Interviewer: The target is RNA polymerase subunit sigma-70 from Eubacteriales, possibly just one domain: MEQEQLVRQLRQGDSNALRGLMALYTPYLCTVAANLAVPPLTAQDVEEIVSDAFIRLWRHRQDLDPERSLKGYLVRITRNLVVDTLRSRKADCLPLVDEILEQESPLETQLEQQEAVRRLKTHLEALSPVDRELLLRFYYYNQRTATIARELETSPGAVRVRLFRLRAQLKKDLEGEELQ

The starting minibinder is: SLSREERERILERLARREAELSPPQQEQAREAAEPVLAALDGPDEEFIAFIREFRDFIDLQAVLDRLFKEAFGEQ

Predicted starting complex, target first:
């Protein structure tokens, strides 16, 4: 009865009806939001979600059916906003991905080309002949690992593992990060 | 968690970065990525780790191509 009157008043644009609805359901919706969240939402998060639920109800007030449960409708909005909030926090992966994809390599920003060439030559001179040949085949001659493996009479897997190790060592020497 | 559509968009951004490599280097990058592509349906953490590793591989390829050409001359 009181709820049906509030729905009709909302459809007429009566903001006092909204305030009445908020007084009626805010404590209940806060309990719903707090109980749904794993991990737990802060009290501020819960308050913002419940506020947003009423804003959404107001925005769509013309679509409200006075004969259908307003409580159920508000619970559905609140649950969706909790889910969206939790997804937004897991979607903090997207800013991390953006950071990864937009970040410049330290090698590109820190090292002048003349110094980098000197370090590359020094690094190659210190390698065994086999390791030096492997780096040249891959990075200078741009050979595929299958070609390298066949010509060096080993497996492509062994080539990949050895390249991985050599690549890491070369990167460290070019960057100069390890002082021993 | 990342949706399938979000993962596909992220992979497209990475592919544009790969496309800046020379064709032989693109072949090398695809070859290096091939054994791990099946893991892309795993948890977000594994997907993000793949994105980080593969981006690092592409960037190092570009830098080393430049350095080897400067050190030993172009082919």
């Amino acid at each position: 009865m009181e709820q049906e009157q509030l729905v009709r008043q909302l459809r007429q644009g009566d903001s006092n009806a909204l305030r009445g609805l908020m007084a009626l359901y805010t404590p209940y919706l806060c309990t719903v939001a707090a109980n749904l969240a794993v991990p737990p939402l802060t009290a501020q998060d819960v308050e913002e979600i419940v506020s947003d639920a009423f804003i959404r109800l107001w925005r769509h007030r013309q679509d409200l059916d006075p004969e259908r449960s307003l409580k159920g409708y508000l619970v559905r909005i609140t649950r969706n906003l909790v889910v969206d909030t939790l997804r937004s926090r897991k979607a903090d992966c997207l800013p991390l991905v953006d950071e990864i994809l937009e970040q410049e390599s330290p090698l590109e920003t820190q090292l002048e080309q003349q110094e980098a060439v000197r370090r590359l030559k020094t690094h190659l001179e210190a390698l065994s002949p086999v390791d030096r040949e492997l780096l040249l085949r891959f990075y200078y001659y741009n050979q595929r690992t299958a070609t390298i493996a066949r010509e060096l009479e080993t497996s492509p897997g062994a080539v990949r593992v050895r390249l991985f190790r050599l690549r890491a060592q070369l990167k460290k020497d070019l960057e100069g990060e390890e002082l021993q | 968690s990342l949706s399938r559509e979000e993962r596909e968009r992220i992979l497209e951004r990475l592919a544009r970065r790969e496309a800046e490599l020379s064709p032989p280097q693109q072949e090398q990058a695809r070859e290096a990525a091939e054994p791990v592509l099946a893991a892309l349906d795993g948890p977000d953490e594994e997907f993000i780790a793949f994105i980080r590793e593969f981006r690092d591989f592409i960037d190092l390829q570009a830098v080393l191509d430049r350095l080897f050409k400067e050190a030993f001359g172009e082919q």

Where do they meet?

Designer: Binder helix 4 lays L64, L67, F68 and F72 against a largely hydrophobic target surface including L120, L124, Y139, Y140 and L174. Helix 1 meets the target around V97 to E102, and helix 2 around F138 to T145. All structures and binding outcomes here are computed, not measured.

Interviewer: Should E to R at position 31, L to I at 67 and F to Y at 68 go into affinity maturation?

Designer: No; they are predicted to undermine binding severely, leaving no reliable pose. Binder E31 hydrogen-bonds to target T145 beside R144, which might repel arginine. Binder L67 and F68 occupy hydrophobic sites, where altered branching or a hydroxyl could be costly. Any of the three could be responsible.

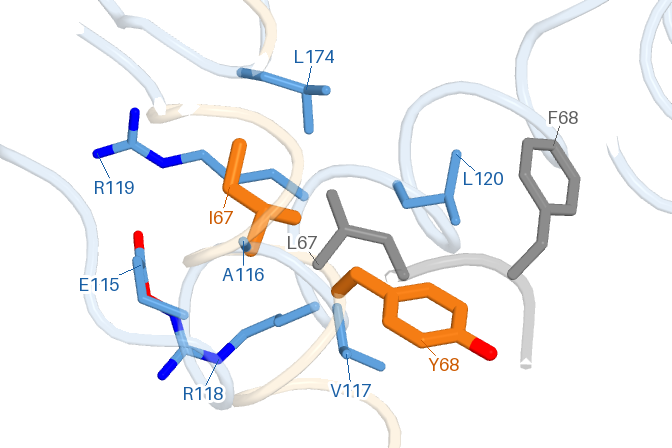
F to Y at 68 and L to I at 67 on the earlier pose, with old side chains gray, new ones orange, and target residues including A116, L120 and L174 blue. Here and below, any dashes link polar atoms that lie close in one sampled model; a bond that most other predictions lack is treated as absent in the text.

Interviewer: What is the net effect of E to W at position 6, R to A at 13 and R to Y at 66?

Designer: A large predicted loss, with no dependable pose. Alanine cannot replace binder R13's salt bridges to target D98 and E102. The new aromatics, near target L94 and Q113, may also contribute.

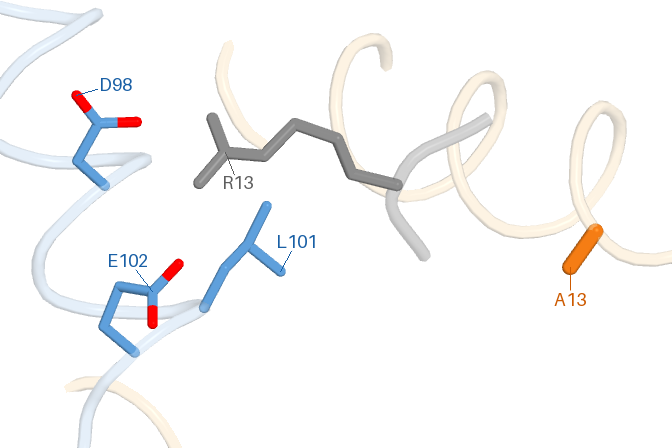
R to A at 13 on the earlier pose, with target D98, L101 and E102.

Interviewer: Is weaker binding predicted for R to K at position 17, R to E at 55 and F to S at 68?

Designer: Yes, much weaker binding is predicted, and placement becomes uncertain. Both arginines hydrogen-bond to the target backbone, while binder F68 nestles among target leucines and tyrosines. Serine probably leaves that pocket underfilled, though its effect isn't isolated.

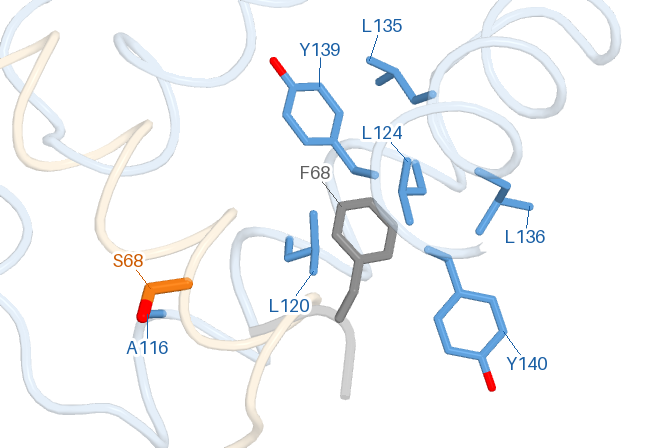
F to S at 68 on the earlier pose, with target L120, L124, L136, Y139 and Y140.

Interviewer: Should E to S at position 31 and R to L at 52 go forward?

Designer: No; predicted binding falls steeply, without a trustworthy pose. Serine may be too short to keep binder E31's contacts with target R144 and T145. Binder R52's packing against target I100 could change too.

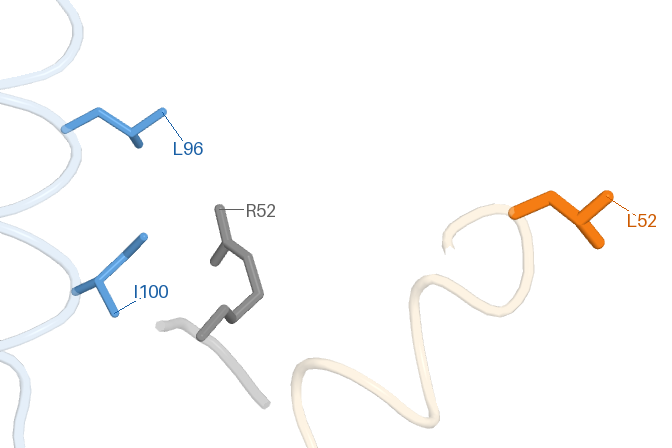
R to L at 52 on the earlier pose, with target L96 and I100.

Interviewer: What comes of P to I at position 35, L to F at 64 and E to L at 74?

Designer: A large net loss in modelled binding, and no clear pose. Binder P35 and E74 only graze the target, whereas L64 rests against target Y139 and L170. Phenylalanine might crowd that site, or losing proline might reshape the binder's loop.

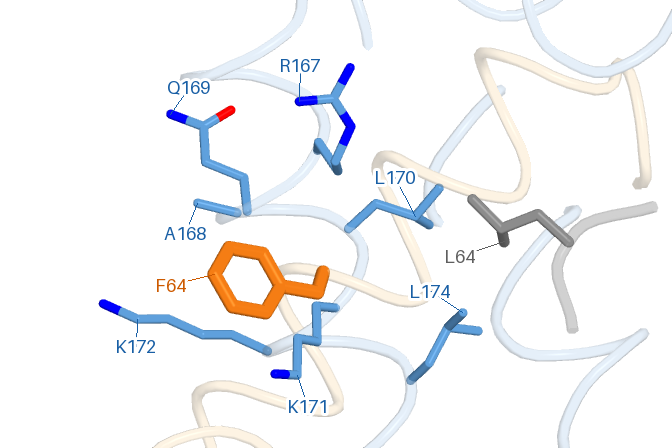
L to F at 64 on the earlier pose, with target R167, L170 and L174.

Interviewer: Is the mutant with Q to F at position 25 expected to bind less well than the current lead?

Designer: Yes, far weaker binding is predicted. Binder Q25, in helix 2, merely brushes target N142, yet the mutant cannot be placed reliably. That faint contact doesn't explain the loss.

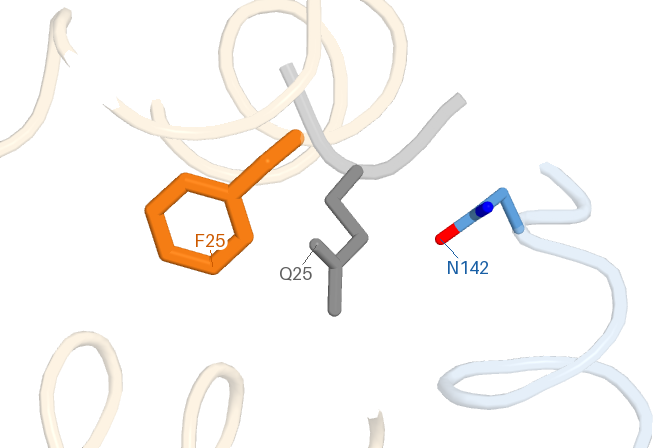
Q to F at 25, with target N142.

Interviewer: Does A to L at position 32 belong in affinity maturation?

Designer: No; it is predicted to damage binding badly, and the pose is unresolved. Binder A32 has no stable target contact, so the cause is unclear. Perhaps helix 2 lacks room for leucine.

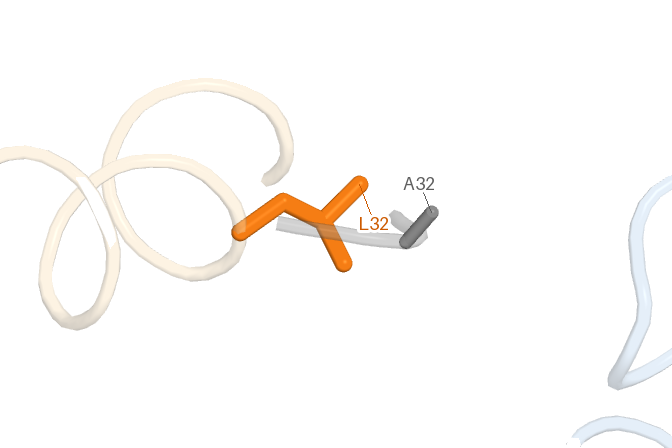
A to L at 32 on the earlier pose, with no target residue close enough to draw.

Interviewer: What is the net effect of S to Y at position 1?

Designer: A large computed loss, with no convincing pose. The binder's terminal serine only skims target K90, which offers little explanation.

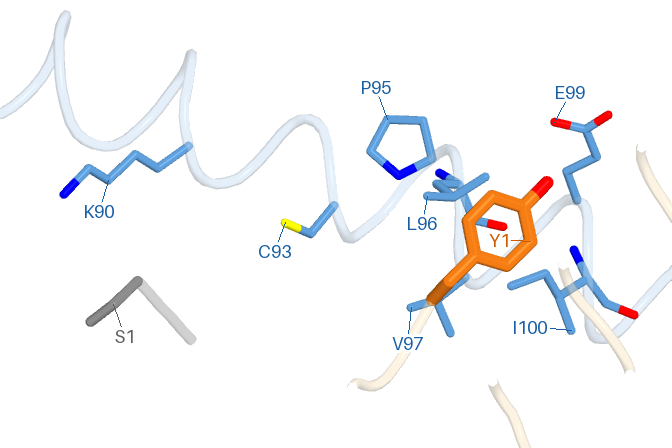
S to Y at 1 on the earlier pose, with target K90, C93 and L96.

Interviewer: Is L to Y at position 67 expected to weaken binding?

Designer: Yes, the predicted drop is large, and placement is uncertain. Binder L67 fits against target A116 and L174. This lone mutation suggests that their nonpolar patch accommodates a bulky, polar-tipped ring poorly.

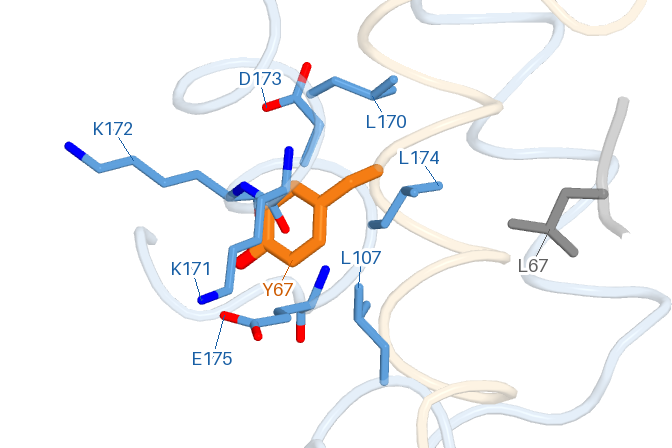
L to Y at 67 on the earlier pose, with target L107, L170 and L174.

Interviewer: Should R to L at position 17, E to Q at 27 and E to Y at 31 be kept?

Designer: No; modelled binding suffers greatly, with no credible pose. They remove the side chains that hydrogen-bond to target L101's backbone, form a salt bridge with target R144 and hydrogen-bond to target T145. Any of those losses could matter. The starting design remains the current lead.

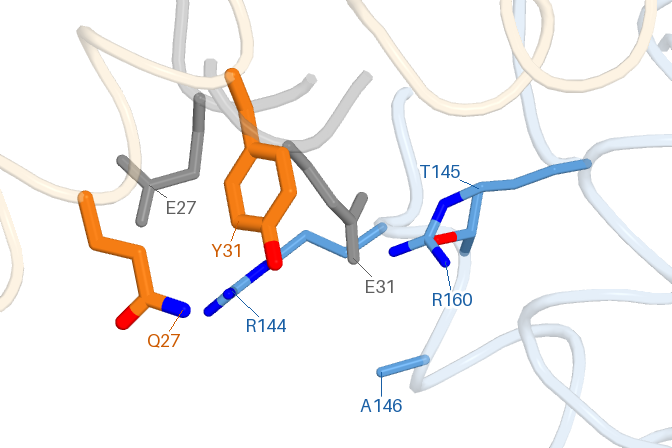
E to Y at 31 and E to Q at 27 on the earlier pose, with target R144, T145 and R160.

Interviewer: What is the net effect of D to V at position 65?

Designer: A net gain in predicted binding, making this the current lead. In binder helix 4, aspartate hardly reaches target N142, while valine packs against target Y139. A nonpolar side chain plausibly suits that ring better. Binder I51 and E53 also gain contacts with target I100 and F164, respectively, although binder R13 loses its salt bridges.

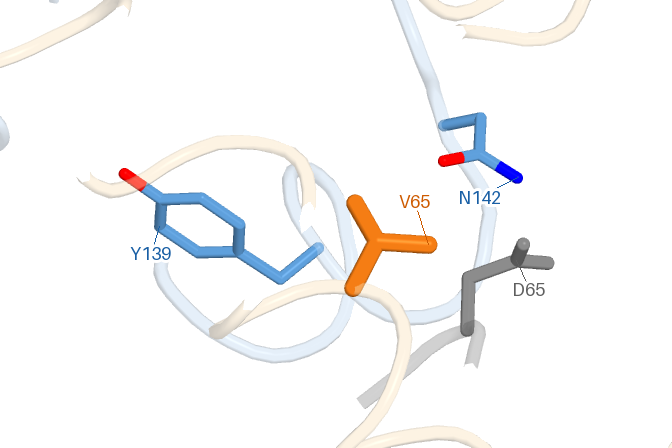
D to V at 65, with target Y139 and N142.

Interviewer: Is weaker binding predicted after adding S to M at position 1, Q to S at 61 and V to R at 63?

Designer: No; better binding is expected, so all three carry forward. Binder S61 hydrogen-bonds to target R167, where glutamine only grazed target F138 and Y139. Binder R63 replaces valine's packing with a salt bridge to target E108, and binder M1 makes faint contacts. The polar pairings may help, but the pose also shifts, bringing binder P24 against target F138 and N142, so no single mutation earns the credit.

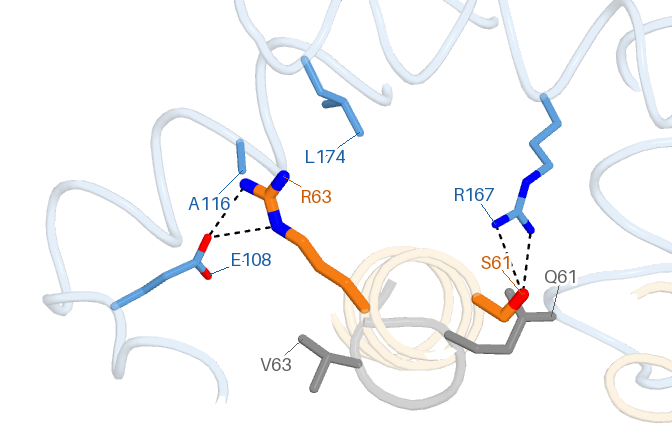
V to R at 63 and Q to S at 61, with the old binder on the new pose beside target E108 and R167.

Interviewer: Should E to I at position 31 and F to L at 57 go into affinity maturation?

Designer: No; they are predicted to undermine binding. In the current lead, binder E31 forms a salt bridge with target R160; isoleucine keeps only the packing. Leucine at 57 loses the backbone hydrogen bond to target R167, and both positions lose target F164. Binder S61's hydrogen bond goes too, so the cost may be shared.

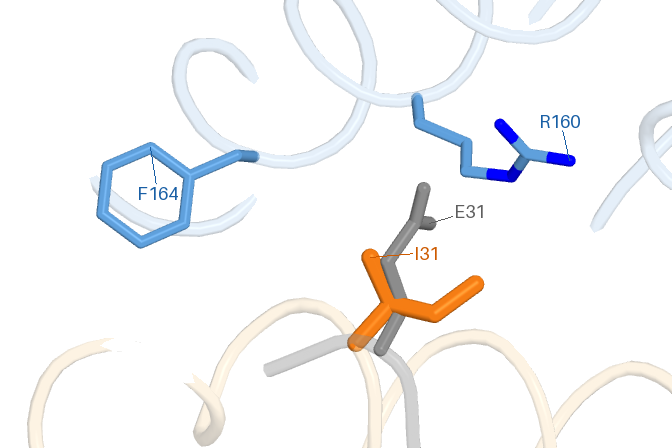
E to I at 31, with target R160 and F164.

Interviewer: What does Q to Y at position 25 do overall?

Designer: It brings a large predicted loss. Tyrosine retains glutamine's packing against target F138 and Y139 and even adds hydrogen bonds, but neighbouring binder P24 loses target F138, Q143 and R144. Since phenylalanine also fares poorly here, an aromatic ring may disturb how helix 2 sits.

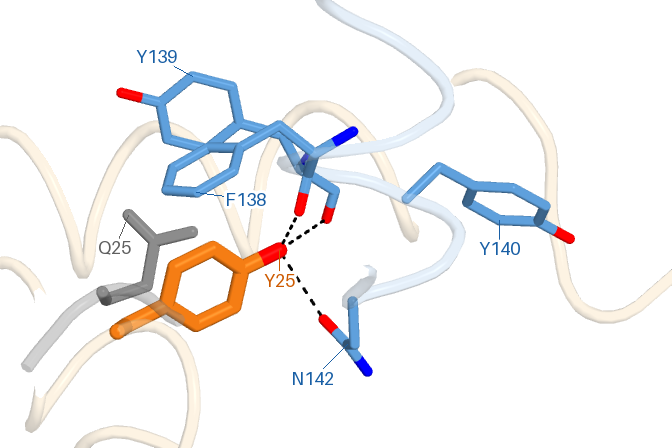
Q to Y at 25, with target F138, Y139 and N142.

Interviewer: Is the mutant with P to L at position 24, D to G at 44 and L to M at 67 expected to bind less well?

Designer: Yes, much weaker binding is predicted, with no settled pose. All three alter packing sites: binder P24 around target F138, binder D44 at target C93, and binder L67 at target A116 and L174. Glycine might also loosen helix 4, but the causes can't be separated.

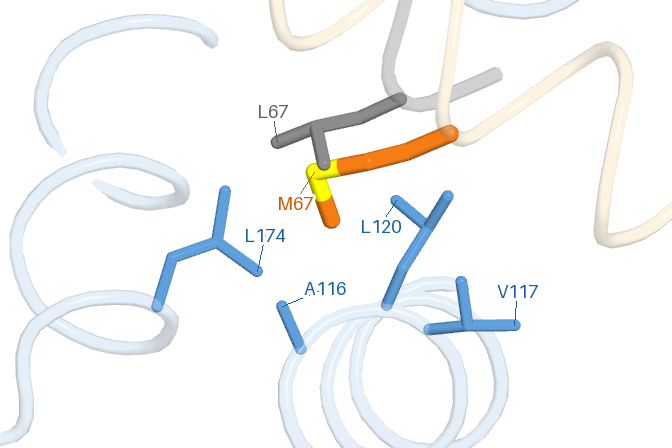
L to M at 67, with target A116, L120 and L174.

Interviewer: Should R to K at position 7 and V to F at 36 go forward?

Designer: Yes; they are predicted to boost binding and join the current lead. Neither position, in helix 1 and a loop respectively, touches the target steadily before or after. Binder M1 gains contact with target V38, but the contacts leave the improvement largely unexplained.

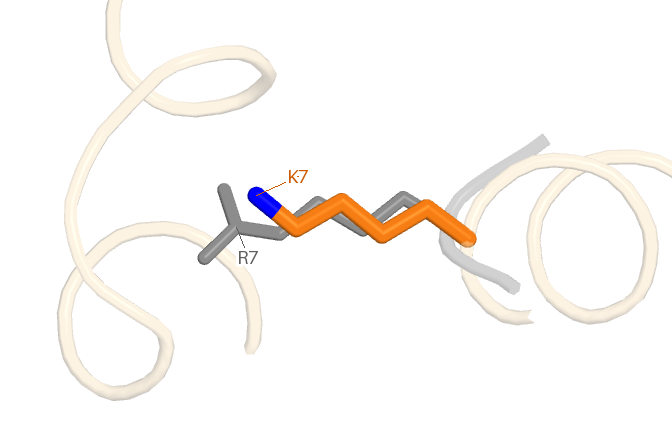
R to K at 7, with no target residue close enough to draw.

Interviewer: What is the net effect of R to I at position 52?

Designer: Essentially none is predicted, so the current lead keeps arginine. Both side chains lie against target I100, suggesting that nonpolar contact matters more here than charge. Binder helix 1 gains contacts while binder M1 loses some.

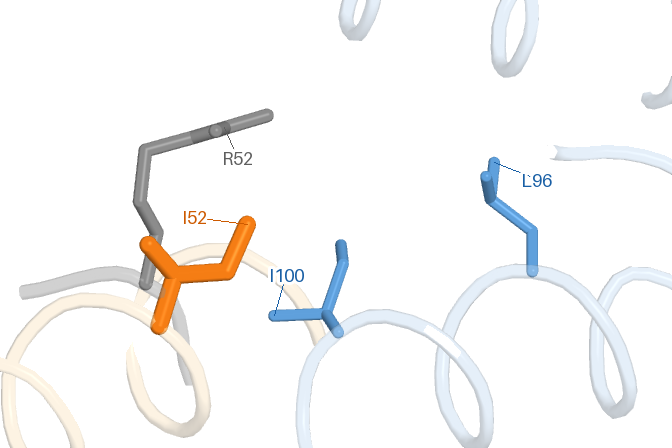
R to I at 52, with target L96 and I100.

Interviewer: Which design comes out best overall?

Designer: The one carrying M1, K7, F36, S61, R63 and V65. It has a confidently modelled interface and is predicted to bind far better than the start: MLSREEKERILERLARREAELSPPQQEQAREAAEPFLAALDGPDEEFIAFIREFRDFIDLSARLVRLFKEAFGEQ

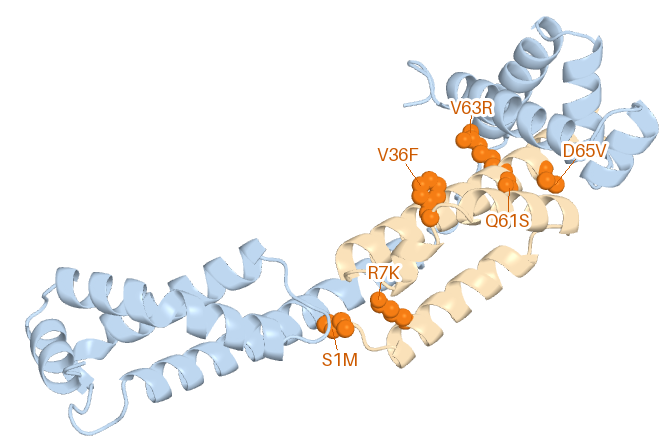
The final complex, with the target pale blue, the binder pale orange and side chains that differ from the start as orange spheres.

Interviewer: What does this target want from a binder?

Designer: The predictions favor a hydrophobic face on helix 4, with binder L64, L67, F68 and F72 covering the target's leucines and tyrosines. Valine rather than aspartate at 65 is the only gain traced to one mutation. Position 52 accepts arginine or isoleucine against target I100.

Around that face, they favor complementary polar groups: binder R13 with target D98 and E102, binder E31 with target R160, and binder S61 with target R167, where binder F57 also packs. Target E108 pairs with a binder arginine, R63 when introduced but R66 in the final model.

They disfavor tyrosine at binder positions 1 and 67, phenylalanine or tyrosine at 25, and leucine at 32, so a position with little target contact isn't necessarily free to grow. Every mutant replacing binder R17, E31 or F68 also loses predicted binding, always alongside other mutations, so keeping those residues is the cautious choice.